Designing a minibinder against a Chitinophagaceae DUF4082 protein

The target was a DUF4082 domain-containing protein from Chitinophagaceae, possibly just one domain of it. The site combined an exposed strand, neighboring hydrophobic side chains and polar loops. All structures and outcomes described here came from computation, and none was measured.

Target sequence: MKKIFAVTIVLASVLWSCKKDQPEVSKPETPGKSVKVLKNLLEHNEIVDTVLIANVNEFEVGMRFYSSTSGKITHLGCKMPSAGKYKVSLWDYGSKQLLASAVLDNYPDQFTYADITDIPAIANQRFVISIHTVVEGAKRPYYISRKKSSSASVYPFTAGNIVFEALHSKVSPVSVFPDAITQSNQSLVAGYPDIIFQ

Starting binder, 86 residues: MSEEEKEKVLELAKQLKEAIKKLENGEFDPGFPPDKNGKYLGVAVQVGDKMIMVLYDNKTKDVEVFMDNKEDAKEAKKMIEEYLKQ

The binder's first strand ran alongside the target's, with binder G42 making backbone hydrogen bonds to target L52 and A54. This design was the first baseline, meaning the best so far, from which each mutant was made and against which it was judged. Every replacement was in the binder.

The first mutant carried D68S. Binder D68, in a loop, had hydrogen-bonded to target Q183 and S184. Taken on its own, D68S appeared to favor predicted binding, and it joined the baseline. The serine made no steady contact, the binder shifted, and links to target F59, V171 and T182 disappeared. These losses did not explain the gain.

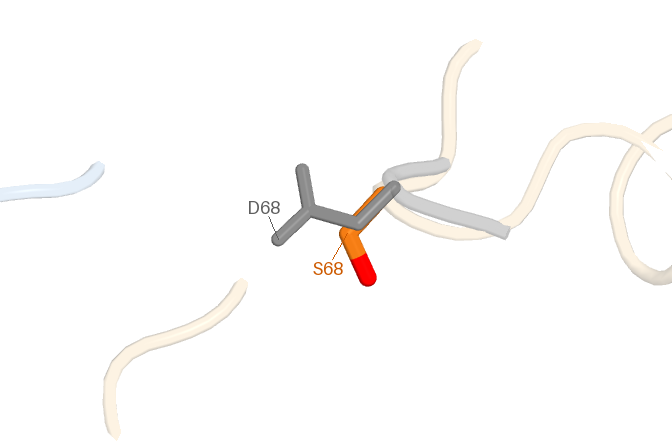
D68S, with no target residue near enough to draw; close-ups show old side chains in gray, new ones in orange and target residues in blue. Each close-up shows one of several predicted models, with close polar atoms joined by dashes; a bond that most other predictions lack is treated as absent in the text.

Next came L12I, in the first helix, where the leucine had grazed target N55. In the presence of L12I, predicted binding appeared diminished, so the baseline stood. The isoleucine had no lasting contact, and as the binder moved, its Q15 and V43 lost hold of target N55. A side chain branched so near the backbone may have suited the helix less well.

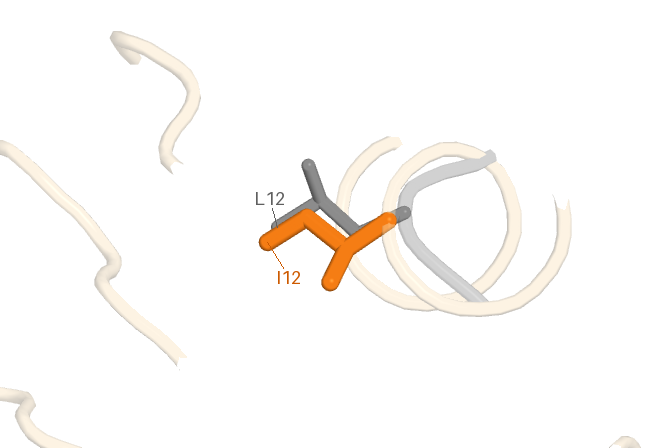
L12I, with no target residue close enough to show.

G38R, L41K, L55F and F66L were tried together. Binder G38 had bonded to the backbone of target T50, and L41 had brushed target V51, L52 and A54. On the second and third strands, binder L55 had rested on target V51 and R146, and F66 on target R146. The mutant's modelled grip loosened sharply, and it was discarded. No reliable binding arrangement emerged. A charge beside hydrophobic residues was one possible cause, but no replacement could be singled out.

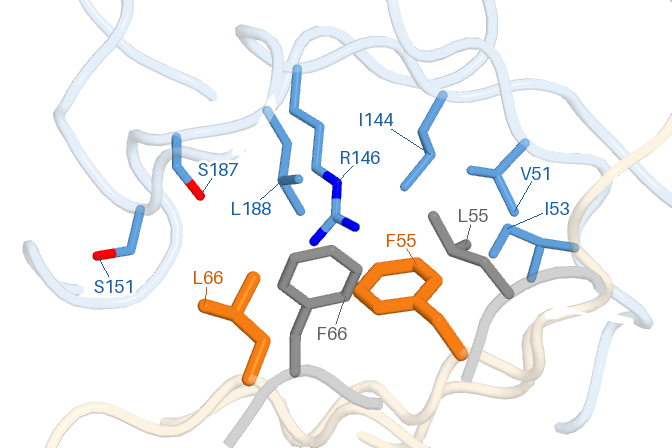
L55F and F66L, with target V51, I53, I144, R146 and L188.

L41Y changed the first-strand leucine that lay lightly against target V51, L52 and A54. Taken on its own, it appeared to strongly disfavor predicted binding and was dropped. The binder could no longer be placed with confidence. Despite its light contacts, this position probably needed a compact hydrophobic side chain beside the paired strands.

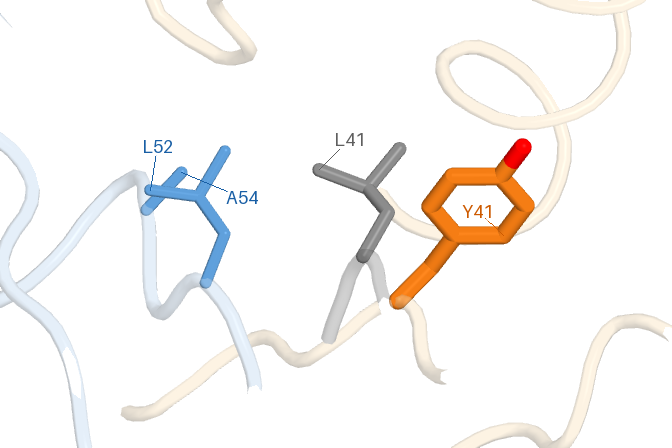
L41Y, with target L52 and A54.

Another mutant combined K39L, Q46M, M51K and E64D. The original residues had only skimmed the target: K39 at target T50, Q46 at target T182, M51 at target S184, N185 and L188, and E64 at target R146. With these replacements present, predicted binding appeared greatly diminished, and none was kept. No dependable complex was found, and the faint original contacts did not reveal why.

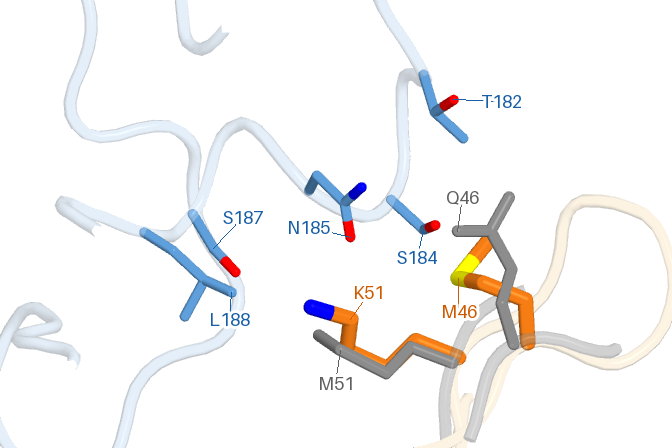
M51K and Q46M, overlaid on the earlier complex near target T182, S184, N185 and L188.

L55Y replaced the second-strand leucine that sat against target V51 and R146. The variant's computed grip loosened, and leucine stayed. The tyrosine reached target I53, I144 and L188, but the binder shifted, parting its Q15 from target N55 and its Y40 from target D49. Accommodating the ring seemed to cost more than the new packing repaid.

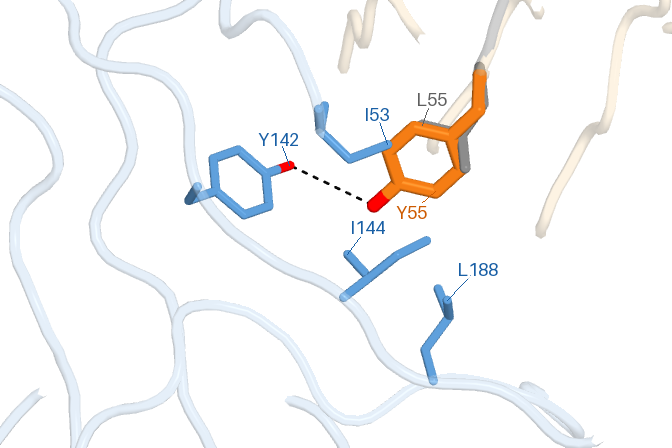
L55Y, with target I53, Y142, I144 and L188.

A19T altered a first-helix alanine that just reached target A54. By itself, it appeared to heavily disfavor predicted binding and was set aside. The threonine found no steady partner. In the shifted complex, binder Q15 traded target N55 for V56, and binder F28 left target L52. The larger, branched side chain may have disturbed how the helix sat against the target.

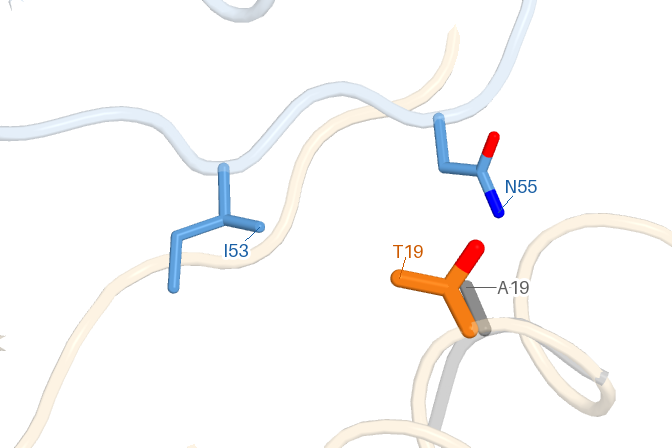
A19T, with target I53 and N55.

M51L changed the second-strand methionine that glanced off target S184, N185 and L188. In its presence, modelled binding appeared diminished, so methionine remained. The leucine only brushed target T182, and new packing elsewhere, on target S82 and A54, did not compensate. Methionine's longer, flexible chain perhaps followed this loop better.

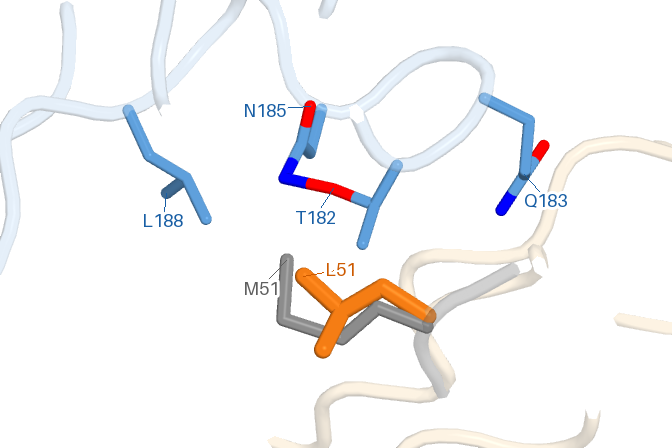
M51L, with target T182, Q183, N185 and L188.

Y40G, L41G, K61R and E81I came as a group. Binder Y40 had leaned on target D49 and V51 and made backbone bonds with target T50 and L52. Binder L41 had lightly met the same strand, while K61 and E81 had no regular partners. The predicted grip loosened severely, and the baseline held. No convincing complex formed. Adjacent glycines plausibly removed packing and made the pairing strand too flexible, though they were not tested separately.

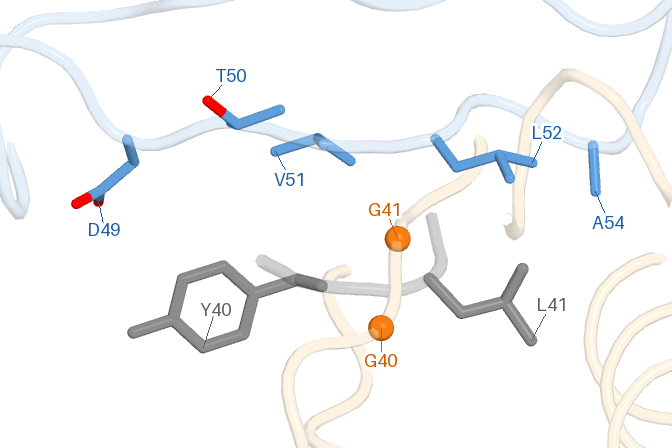
Y40G and L41G, overlaid on the earlier complex near target D49, T50, V51, L52 and A54.

The next mutant carried L12F, F32H, M53K and E64A. Binder F32 had packed against target L52. The others had made slight contact: L12 with target N55, M53 with target I53 and I144, and E64 with target R146. Taken together, the replacements appeared to strongly disfavor predicted binding and were abandoned. The binder's position became uncertain. Polar groups facing hydrophobic target residues may have contributed.

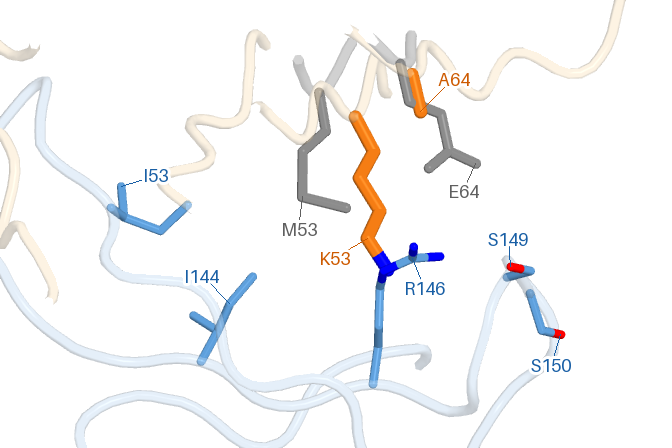
M53K and E64A, overlaid on the earlier complex near target I53, I144 and R146.

A44G removed the methyl group from a first-strand residue whose backbone bonded to target N55. In the presence of A44G, computed binding appeared diminished, and alanine was retained. The bond survived, although the binder shifted. Since glycine tends to destabilize strands, added flexibility was a reasonable suspect.

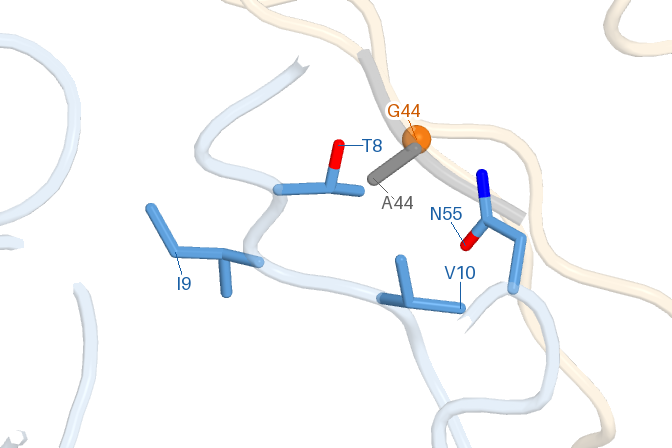
A44G, with target T8, I9, V10 and N55.

F66S replaced the third-strand ring that lay against target R146. The variant's predicted grip tightened, and F66S entered the baseline. The serine merely grazed target S151, while binder Q46 gained a hydrogen bond to target S184. Binder E64 also now formed a salt bridge with target R146. A small polar residue may have left the arginine more room to pair with the glutamate.

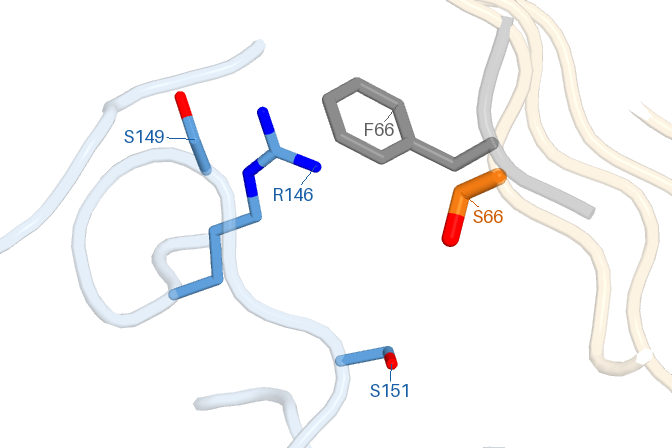
F66S, with target R146, S149 and S151.

F28W, D29R, A44S and E64D followed. Binder F28, in a loop, had nestled against target L52, A54 and P141, while D29 had no steady partner. Binder A44 had its backbone bond to target N55, and E64 its salt bridge. Taken together, these replacements appeared to greatly disfavor modelled binding, and none was adopted. The tryptophan and serine preserved the old contacts, and the arginine brushed target P81 and P108. The shorter aspartate lost target R146, a plausible but unisolated cause.

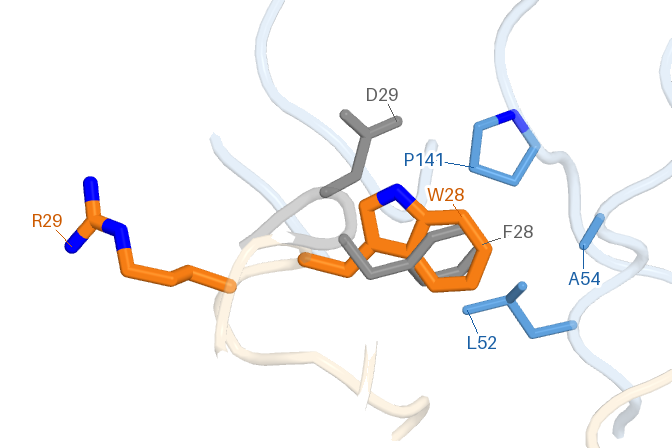
F28W and D29R, with target L52, A54 and P141.

Another group comprised A19E, D29T, Y40H and G42N. Binder A19 had been just within reach of target A54, and D29 had no consistent contact. Binder Y40 and G42 had paired with the backbone of target T50, L52 and A54, with Y40 also packing on target D49 and V51. In their presence, predicted binding appeared much diminished, leaving the baseline unchanged. No trustworthy arrangement was found, perhaps because the strand pairing was disturbed.

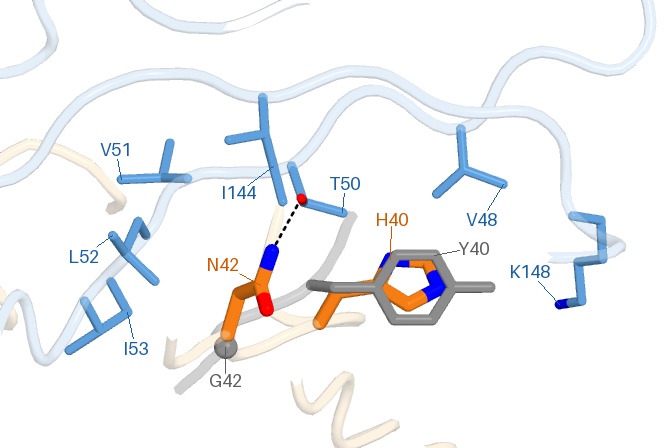
G42N and Y40H, with target V48, T50, V51, L52 and I53.

Q15G, P30A, G31K and A44Y were made together. Binder Q15 had packed against and hydrogen-bonded to target N55, to which the A44 backbone also bonded. In the loop, binder P30 had no steady contact, and G31 had grazed target D109. The computed grip tightened, and all four joined the baseline.

The binder shifted, leaving its G15 lightly touching target V56. Binder A30 settled against target L52, P81 and P141. Binder K31 packed on target D109 and bonded through its backbone to target P81 and Y143. Binder Y44 covered target F59, I144 and L188 and hydrogen-bonded to target N185, a pattern suited to a ring with a polar tip. These gains apparently outweighed the loss of binder Y40's backbone bonds, but no single replacement could take the credit.

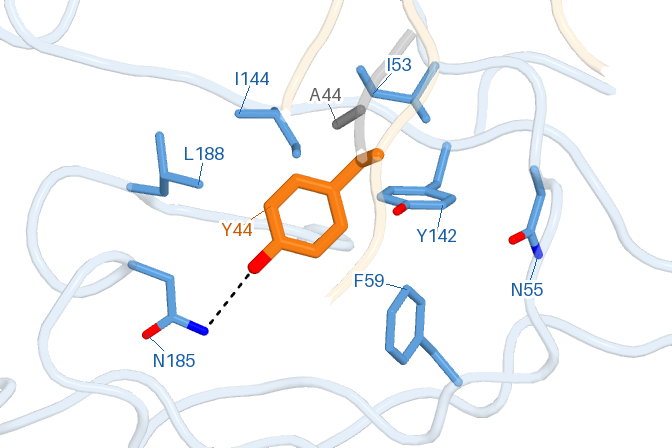
A44Y, with target I53, N55, F59, I144, N185 and L188.

S66F restored the ring where serine now just touched target R146. Taken on its own, it appeared to strongly disfavor predicted binding, so serine stayed. The complex could not be modelled confidently. Earlier baselines had accommodated phenylalanine, so the shifted arrangement may have left less room for it.

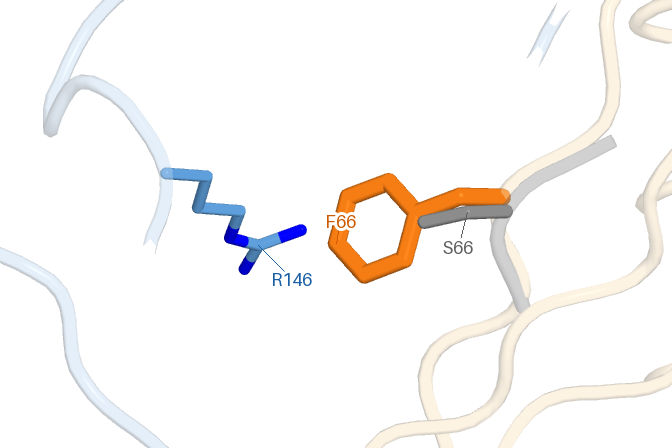
S66F, overlaid on the earlier complex beside target R146.

G42W put a large side chain on the glycine paired with target L52 and A54. In its presence, predicted binding appeared greatly diminished, and glycine was kept. The tryptophan packed on target V51, I53 and R146, but the backbone bond to target L52 disappeared, as did binder Y44's bond to target N185. Its bulk probably pried the strands apart.

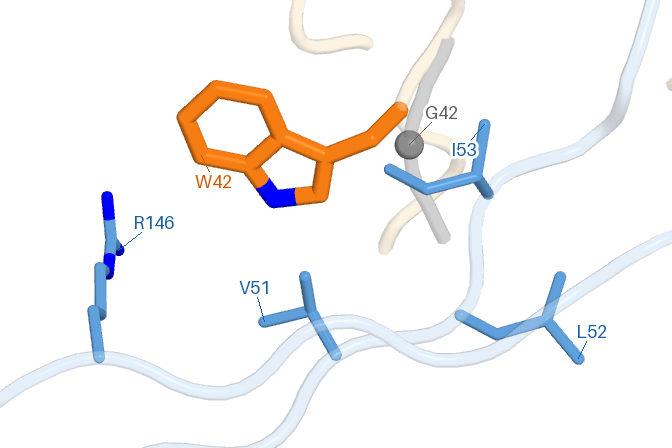
G42W, with target V51, L52, I53 and R146.

The best design overall carried Q15G, P30A, G31K, A44Y, F66S and D68S. It was predicted to bind far better than the starting design, with a confidently modelled interface.

Final binder: MSEEEKEKVLELAKGLKEAIKKLENGEFDAKFPPDKNGKYLGVYVQVGDKMIMVLYDNKTKDVEVSMSNKEDAKEAKKMIEEYLKQ

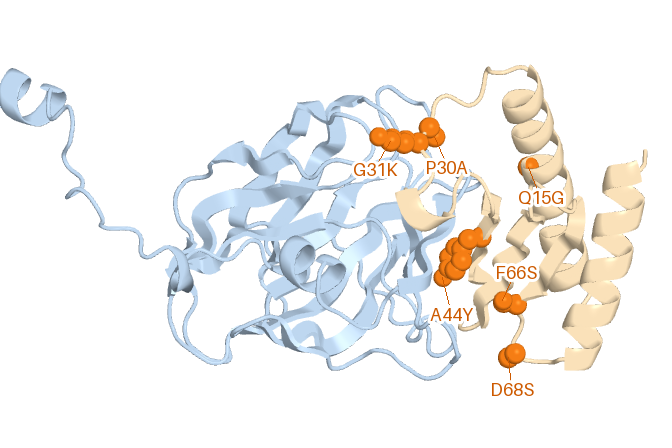
The final complex, with the target in pale blue, the binder in pale orange and side chains that differ from the start as orange spheres.

The predictions favored a binder that paired closely with target L52 and A54, using glycine at binder position 42 and leucine at 41, with Y40 and L55 packed on target V51. The best design also wrapped target L52 with binder F28, A30 and F32, bonded the backbone of binder K31 to target P81 and Y143, and laid binder Y44 over target F59, I144 and L188. The support for A30, K31 and Y44 came only as a group. Toward the polar side, the predictions favored methionine at binder position 51 and serine at 66 and 68, and probably a glutamate at 64, long enough to reach target R146. They argued against large rings at binder positions 41, 42, 55 and 66, glycine at 44, and the branched replacements L12I and A19T in the first helix. Extra packing was not expected to help when it came at the expense of the strand pairing at binder position 42.